# Tuning a minibinder against a bacterial SCP2 domain

The target is an SCP2 sterol-binding domain-containing protein from Gammaproteobacteria, and the sequence used may be just one domain of it. The site is a largely hydrophobic surface formed by helices and adjoining loops.

Target sequence: MDFRAFLERRFQAAVAPDVDLTITLVAGGRRLTTFAVENGALRFDPPNEADVTFSFDTVERAVAVLGGTESPMDAFMAGAFRADGHLPLAFVLLGLFGSGDVTPPP

The starting design is a helical minibinder of 70 residues: SMLEVFELILYVYQTGILSDDEYIEAMRFFFKILAGYSKEQKEAVHKRIREVLGELPEKVQEALREMLAN

Structure prediction before any mutation:
Amino acid sequence: MDFRAFLERRFQAAVAPDVDLTITLVAGGRRLTTFAVENGALRFDPPNEADVTFSFDTVERAVAVLGGTESPMDAFMAGAFRADGHLPLAFVLLGLFGSGDVTPPP
Amino acid sequence: SMLEVFELILYVYQTGILSDDEYIEAMRFFFKILAGYSKEQKEAVHKRIREVLGELPEKVQEALREMLAN
């Protein structure tokens, strides 16, 4: 799977104006990607350190949660991922990716 | 749905992962995003906030009331 293209598709649904946050996704102990949300856009492999790291048990879990086929809340309650770092904004953004309901205003 | 996002943030806060101030910051950001959503989703979130408001610390209640009023 092209993970960058996957995130770009989901992120348009998770529009976040005025957000500046860098996130690293880890699964199975391996870094999947680092991306920044800045000025309403994704930037991959930014030069700065991540503000937050989400660590999923498996790649499949990360794809399911971020792709909206598994509830982020259910996964978090089951202990399938953990989060470290700047948590307030990270959980809001994670929920937006997983919800599938992030639609720009008409 | 935005209600589902609200429930996640609330759950994370109630488990102690977020401090009161961190939760307030998360909710301010959430309200900015929520402004771009349908009236139905906004109303569902607002109703849910009012249902749980009395269970939250006074500082958090005050902040959420301000967000609801704007």
């Amino acid at each position: 799977m092209d993970f960058r293209a996957f995130l770009e598709r989901r992120f348009q649904a998770a529009v976040a104006p005025d957000v500046d946050l860098t996130i690293t996704l880890v699964a199975g102990g391996r870094r999947l990607t680092t991306f920044a949300v800045e000025n309403g856009a994704l930037r991959f492999d930014p030069p700065n350190e991540a503000d937050v790291t989400f660590s999923f048990d498996t790649v499949e879990r990360a794809v399911a949660v971020l792709g909206g086929t598994e509830s982020p809340m259910d996964a978090f309650m089951a202990g399938a991922f953990r989060a470290d770092g700047h948590l307030p904004l990270a959980f809001v953004l994670l929920g937006l990716f997983g919800s599938g309901d992030v639609t720009p205003p008409p | 749905s935005m209600l589902e996002v609200f429930e996640l943030i609330l759950y994370v806060y109630q488990t102690g992962i977020l401090s009161d101030d961190e939760y307030i910051e998360a909710m301010r950001f959430f309200f900015k995003i929520l402004a771009g959503y349908s009236k139905e989703q906004k109303e569902a979130v607002h109703k849910r906030i009012r249902e749980v408001l009395g269970e939250l610390p006074e500082k958090v209640q005050e902040a959420l009331r301000e967000m609801l009023a704007n």

Its first helix lies along target Pro72, Met73, Phe76 and Met77 and reaches across to Gly95 and Leu96. Its second helix covers target Pro88, Leu89 and Val92. All the structures and binding effects here are computed, and none is measured. Each variant is built on the working design, the best one so far, and compared with it.

## 1. M2W

Applied to this binder, M2W is predicted to be beneficial for binding. Met2, at the start of helix 1, rests against target Leu96. The indole spreads over Gly95, Leu96 and Ser99 and hydrogen-bonds to that serine, so a broad ring with a donor appears to suit this spot. The pose also shifts: binder Leu8 gains target Phe76 and Phe91, while binder Val5 loses target Gly95 and Leu96. Trp2 enters the working design.

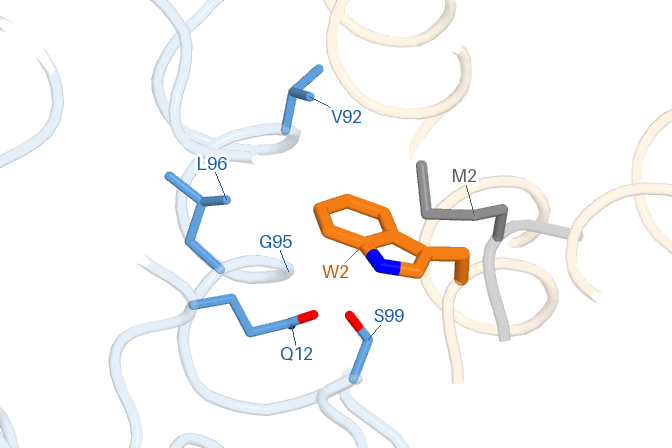
M2W, with the old side chain in gray, the new one in orange, and target Gln12, Val92, Gly95, Leu96 and Ser99 in blue. The close-ups each come from a single predicted structure, whose polar contacts are dashed; only those that persist from model to model count as bonds in the text.

## 2. E4Y + E22V

In terms of binding, E4Y + E22V presumably makes the binder far inferior to the working design. Binder Glu4 grazes target Ser71, Pro72 and Met73, and Glu22 in helix 2 leans on target Pro88. With both acids replaced, the complex cannot be modelled reliably, so there are no new contacts to read and no way to divide the blame. Both changes are dropped.

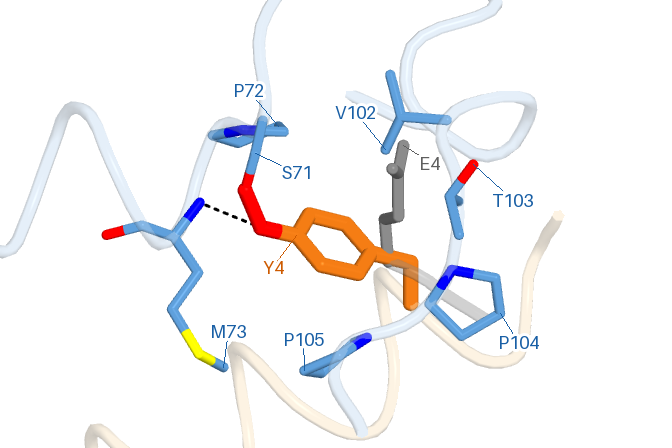
E4Y near target Ser71, Pro72, Met73 and Val102 to Pro105.

## 3. W2M + Y11F

On this prediction, W2M + Y11F would make binding weaker. Back as methionine, binder residue 2 gives up the indole's contacts and only brushes target Ser99. Binder Phe11 keeps target Phe76 and Met77 but loses Met73, which the tyrosine reaches. Undoing the tryptophan could explain the decline, leaving the value of the tyrosine hydroxyl unsettled. Neither change is kept.

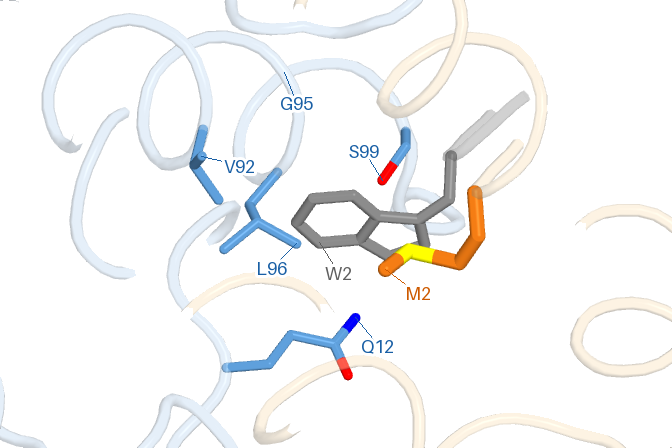
W2M beside target Gln12, Val92, Gly95, Leu96 and Ser99.

## 4. L8F + E22L + E25K

L8F + E22L + E25K is predicted to be highly detrimental to binding. Binder Leu8 sits among target Pro72, Met73, Phe76 and Phe91, and the two glutamates touch target Pro88. The variant has no trustworthy docked arrangement. A rigid phenyl ring may crowd the space that leucine fills, but the large charge shift on helix 2 could also be responsible. The working design stands.

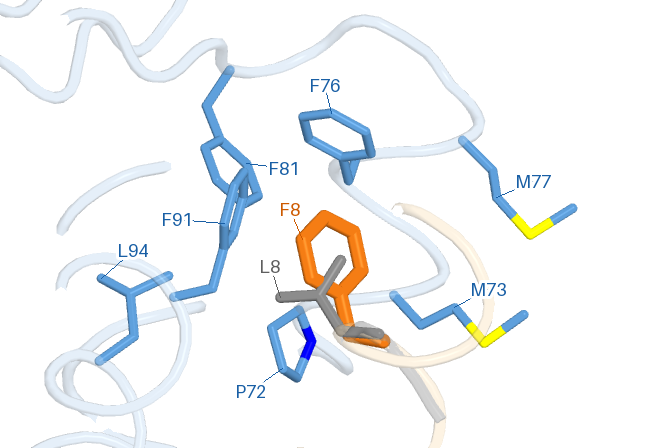
L8F, with the variant laid onto the earlier design's pose, among target Pro72, Met73, Phe76, Phe91 and their neighbors.

## 5. A26S + I33V + Y37F

A26S + I33V + Y37F presumably makes a binder superior to the working design. Like the alanine, binder Ser26 fits against target Pro88, and it adds a hydrogen bond to that residue's backbone. Binder Val33 keeps target Val15 and Pro17 but lets go of Leu96. Binder Phe37 stays on target Val15, without the tyrosine's hydrogen bond to target Gln12.

The serine is an attractive explanation, since a small hydroxyl can satisfy a backbone carbonyl in tight quarters, but its contribution is not isolated. All three changes go forward.

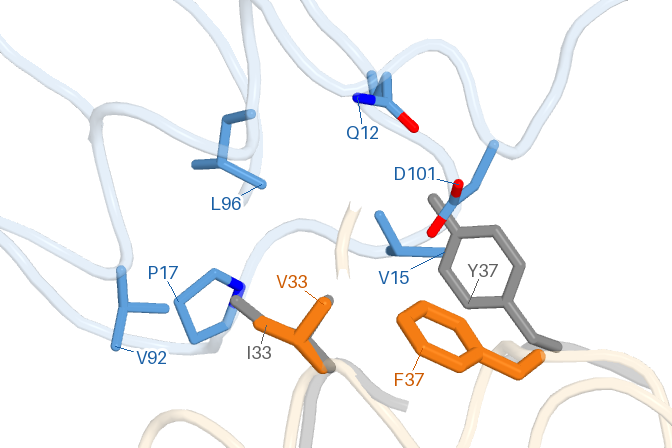
I33V and Y37F beside target Gln12, Val15, Pro17, Val92, Leu96 and Asp101.

## 6. E4Y

By itself, E4Y is expected to make binding much weaker. Binder Glu4 only skims target Ser71 and Pro72, yet with tyrosine there the binder again finds no dependable placement. This change could therefore account for variant 2 without any help from E22V. Such light contacts do not explain so large an effect, though lost charge or added bulk might. Glu4 stays.

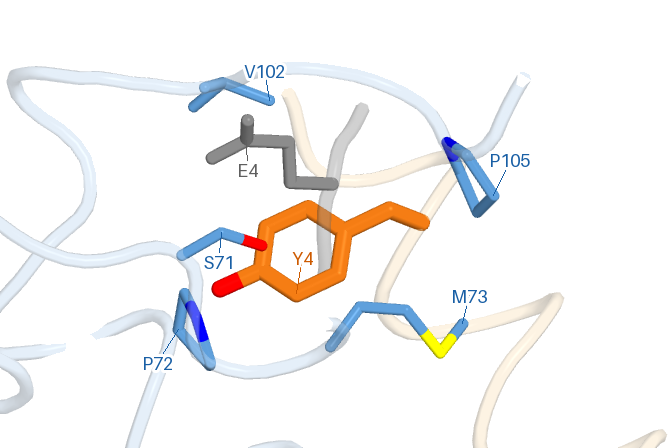
E4Y near target Ser71, Pro72, Met73, Val102 and Pro105.

## 7. V5I

V5I is predicted to be about neutral for binding. Binder Val5 lies just at the edge of contact with target Phe91, Val92, Gly95 and Ser99. Isoleucine settles against Pro72, Leu94 and Gly95, while the backbone hydrogen bond from binder Ser1 to target Ser99 disappears. There seems to be room for another carbon but no net reward, and the working design keeps valine.

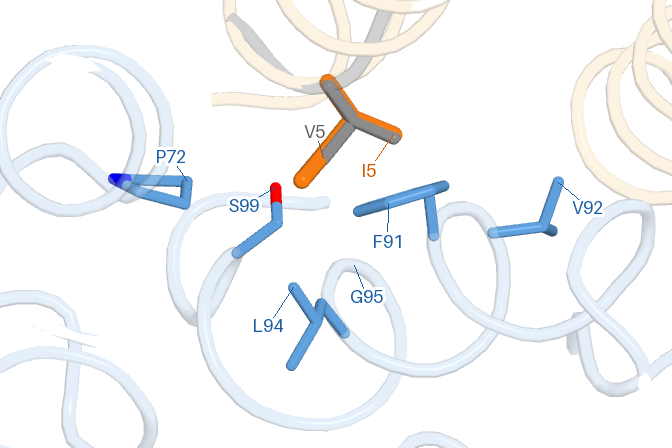
V5I among target Pro72, Phe91, Val92, Leu94, Gly95 and Ser99.

## 8. F29Y + A69R

For binding, F29Y + A69R presumably lifts the binder above the working design. Binder Tyr29 covers the same target Val19, Leu89 and Val92 as the phenylalanine. Residue 69, in the binder's fourth helix, has no stable contact as either alanine or arginine. The new contacts are elsewhere: binder Ser1 reaches Thr103 and Pro104 in the target's tail, and Trp2 hydrogen-bonds to target Gln12. Local contacts thus do not explain the gain, and neither change can claim it alone. Both are retained.

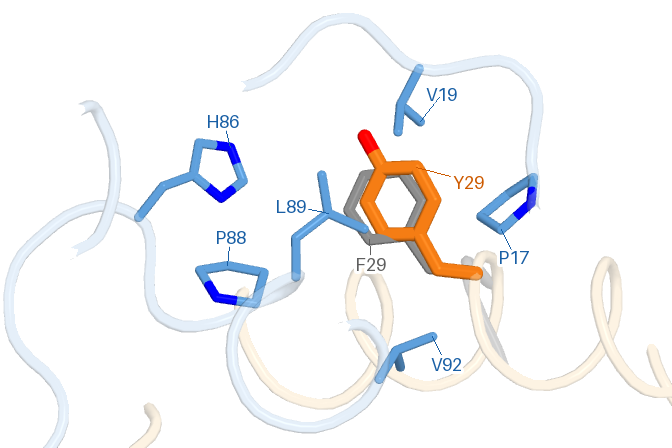
F29Y beside target Pro17, Val19, His86, Pro88, Leu89 and Val92.

## 9. F37W

On this prediction, F37W would weaken binding. Binder Phe37, in the loop after helix 2, lies against target Val15 and Val102. Tryptophan trades these for target Gln12, and binder Trp2 loses its hydrogen bond to that glutamine. The larger ring probably fits the valines less well, and a new contact between binder Val33 and target Leu96 does not compensate. Phe37 remains.

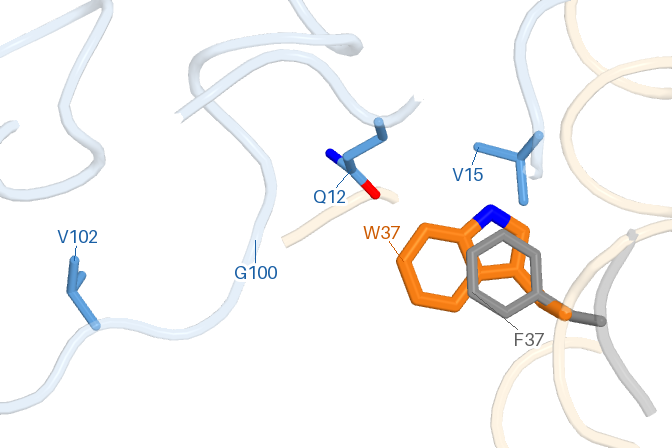
F37W near target Gln12, Val15, Gly100 and Val102.

## 10. W2R

W2R is predicted to be severely detrimental to binding. By now binder Trp2 contacts target Val92, Gly95, Leu96, Ser99 and Val102, hydrogen-bonds to Gln12, and pairs its backbone with Asp101 and Val102. Arginine touches only Asp101. A flexible, charged side chain apparently cannot replace a ring on this mostly nonpolar patch, even with an acid nearby. The tryptophan is kept.

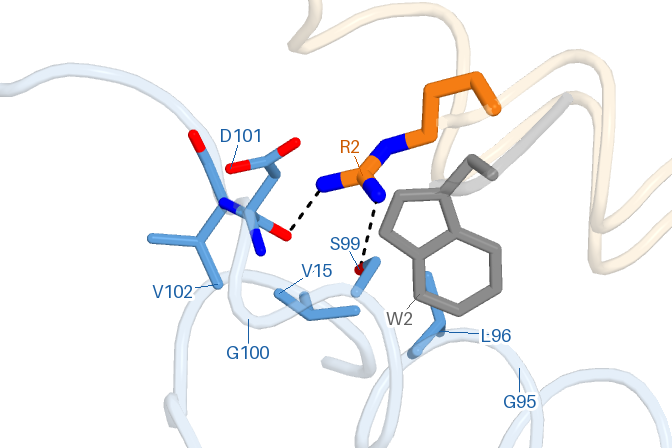
W2R beside target Val15, Gly95, Leu96 and Ser99 to Val102.

## 11. S1D

S1D presumably leaves the binder far inferior to the working design. Aspartate preserves the backbone hydrogen bond from binder Ser1 to target Ser99 but loses Thr103 and Pro104. Binder Trp2 and Leu3 also lose hydrogen bonds, to target Gln12 and to the tail's backbone. Repulsion from target Asp101 is one possible cause, disturbing the binder's whole N-terminus. The change is discarded.

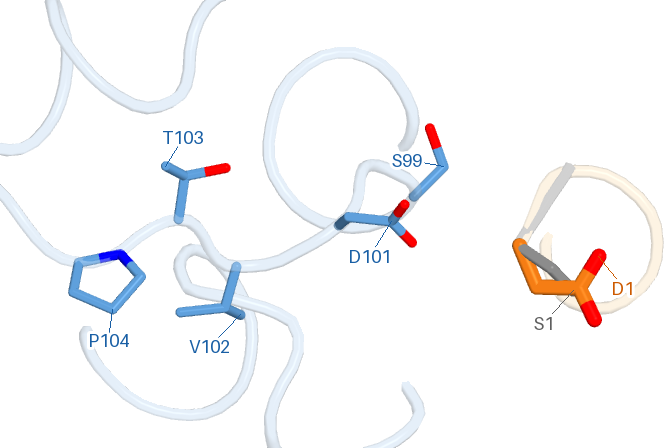
S1D beside target Ser99 and Asp101 to Pro104.

## 12. E25L

With E25L, predicted binding is about the same. Leucine rests on target Pro88 just as binder Glu25 does, suggesting that this contact needs side-chain carbons more than charge. Binder Ser1 loses target Thr103 and Pro104 here too, at no evident cost, so that loss alone is a poor explanation for other outcomes. The working design keeps Glu25.

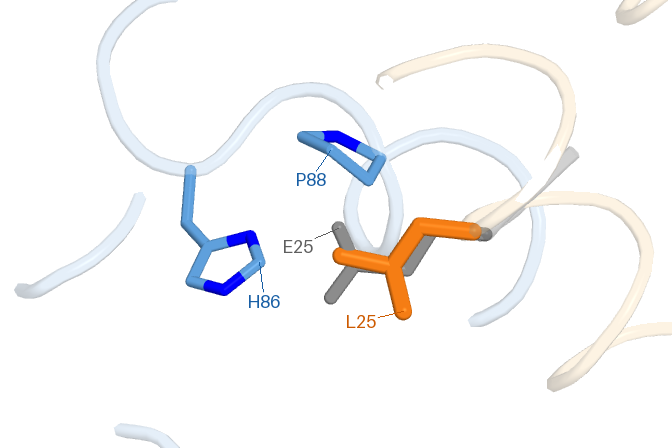
E25L next to target His86 and Pro88.

## 13. F30M + F37P

F30M + F37P is predicted to be very harmful to binding. Binder residue 30 only grazes target Val92, before and after. Pro37 hardly reaches target Val15 and loses Val102, both of which the phenylalanine contacts. Proline removes the aromatic surface and constrains the binder's loop, making it the likelier culprit, though the pair is not separated. Neither change goes forward.

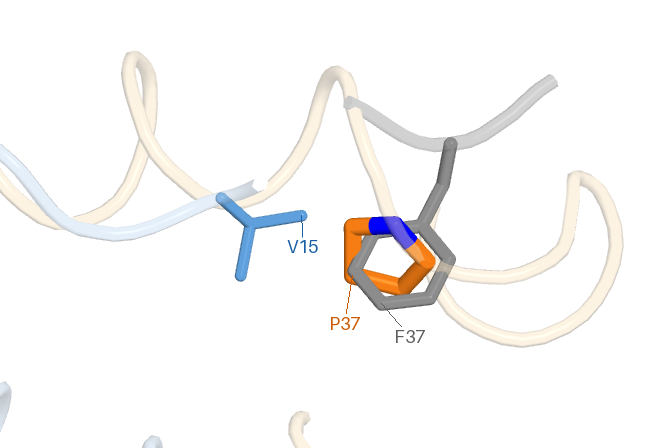
F37P near target Val15, with the old binder laid onto the new pose.

## 14. E25D + V33I

In binding terms, E25D + V33I presumably falls below the working design. The shorter binder Asp25 nearly loses target Pro88, which glutamate and leucine both reach. Binder Ile33 touches the same target Val15 and Pro17 as valine, while Trp2 slips off target Val92. Too little reach at 25 or extra bulk at 33 could be responsible. Both changes are set aside.

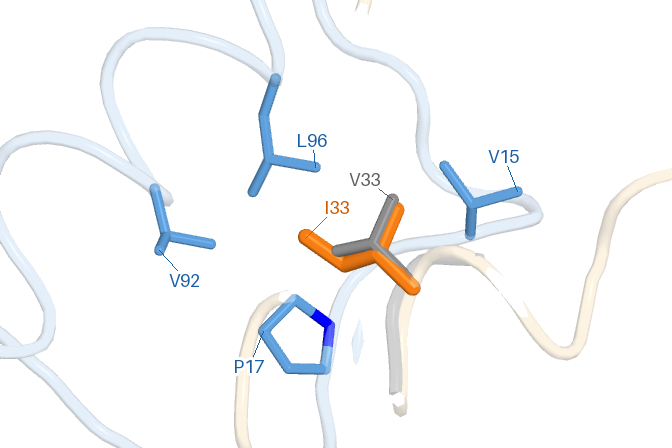
V33I among target Val15, Pro17, Val92 and Leu96.

## 15. S1L + V33F

On this prediction, S1L + V33F would make binding far weaker. Binder Leu1 leaves the target's tail for Gly95, Gly98 and Ser99. Binder Phe33 spreads over target Val15, Ala16, Val19, Val92 and Leu96, losing Pro17. Meanwhile Trp2 loses target Leu96 and Ser99 and its hydrogen bond to Gln12. The larger side chains seem to take over surface that the tryptophan uses better, although their effects cannot be told apart. The working design is unchanged.

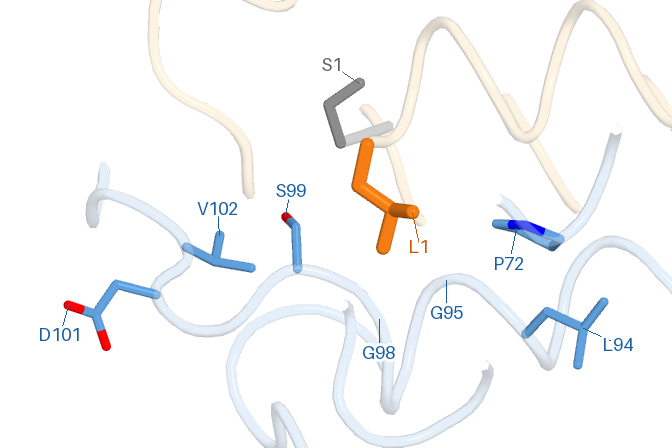
S1L near target Leu94, Gly95, Gly98, Ser99 and their neighbors.

## 16. W2Q + E7D + I17T

W2Q + E7D + I17T is predicted to be detrimental to binding. Binder Gln2 offers a hydrogen bond to the backbone of target Gly95 in place of the indole's broad coverage. Binder residue 7 stays at the fringe of target Met73. Binder Thr17 loses the isoleucine's contact with target Phe76 and merely brushes Leu87. Lost hydrophobic contact at either 2 or 17 could explain the result, and none of the changes is kept.

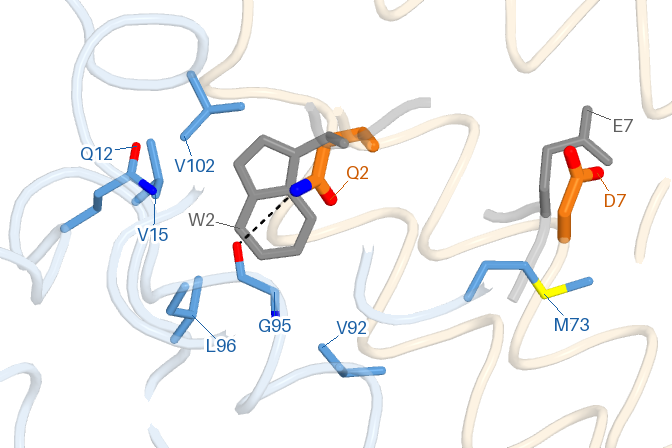
W2Q and E7D with target Gln12, Val15, Met73, Val92, Gly95, Leu96 and Val102.

## 17. F30Q + K42R

F30Q + K42R presumably makes the binder superior to the working design at binding. Binder residue 30 remains only marginally in touch with target Val92, and Arg42 in helix 3 loses the lysine's faint contact with target Val102. Elsewhere, binder Val5 gains target Gly95 and Ile9 gains Val92, while Ser1 loses Thr103 and Pro104 and Trp2 loses its bond to Gln12. Helix 1 may seat better, but the contacts give no clear reason for the gain. Both changes join the working design.

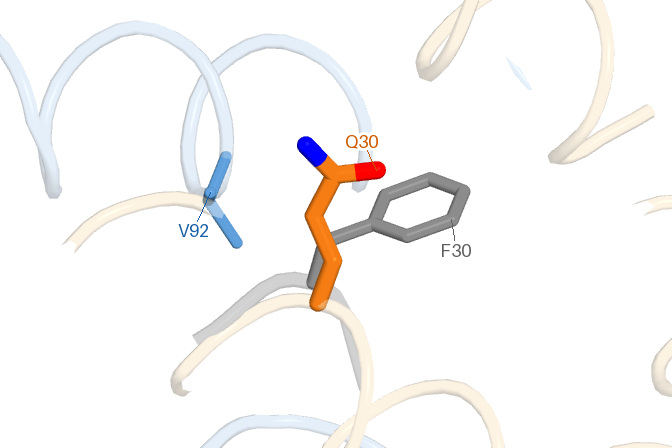
F30Q near target Val92.

## 18. F37V

F37V is expected to make binding weaker. Valine still touches target Val15, as binder Phe37 does, but binder Trp2 loses target Val92 and Val5 loses Gly95. With tryptophan also faring worse here, a phenyl ring may be the size that best supports the rest of the interface. Phe37 stays.

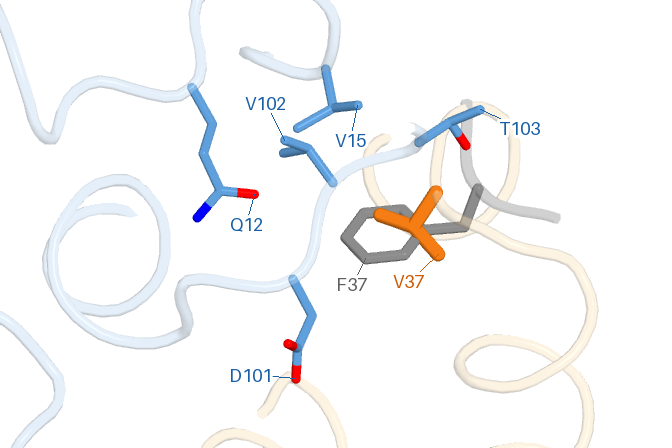
F37V near target Gln12, Val15 and Asp101 to Thr103.

## The best design and what the target favors

The best design is variant 17, which carries M2W + A26S + F29Y + F30Q + I33V + Y37F + K42R + A69R. It is predicted to bind far better than the start, with a confidently modelled interface.

Final sequence: SWLEVFELILYVYQTGILSDDEYIESMRYQFKVLAGFSKEQREAVHKRIREVLGELPEKVQEALREMLRN

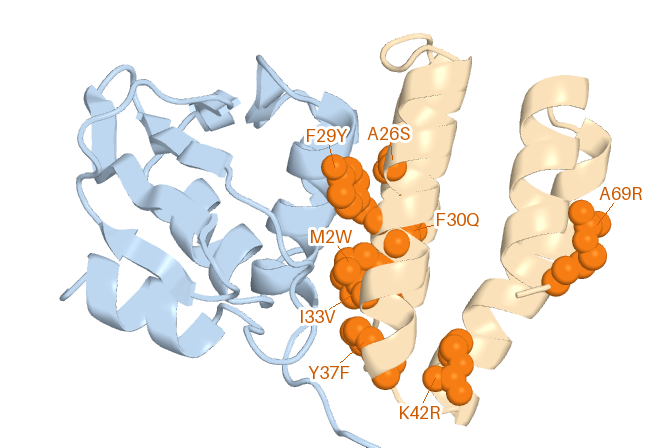
The final complex, with the target in pale blue, the binder in pale orange, and side chains that differ from the start as orange spheres.

The predictions favor a hydrophobic interface with carefully sized side chains. The clearest preference is tryptophan at binder position 2, covering target Val92, Gly95 and Leu96. Binder Leu8, Ile9, Tyr11, Val12 and Ile17 cover the patch around target Met73, Phe76 and Phe91, though none is tested alone. Position 5 accepts valine or isoleucine.

At target Pro88, the favored binder has Glu22, a residue at 25 with the reach of glutamate or leucine, and a small hydrogen-bonding Ser26. An aromatic ring at 29 covers target Val19, Leu89 and Val92, while a compact Val33 and a phenyl ring at 37 meet target Val15. The support for Ser26, Tyr29 and Val33 comes from combined changes, as does that for the peripheral Gln30, Arg42 and Arg69.

The predictions argue against replacing binder Trp2, putting aspartate at 1, or swapping Phe37 for tryptophan or valine. They also disfavor tyrosine in place of Glu4, which hydrogen-bonds to target Ser71 in the final model. Phenylalanine at 8 or 33, leucine at 1 and proline at 37 are suspect, having appeared only in poorly faring combinations. Contacts with the target's tail come and go, and extra contact is unlikely to help if it displaces Trp2.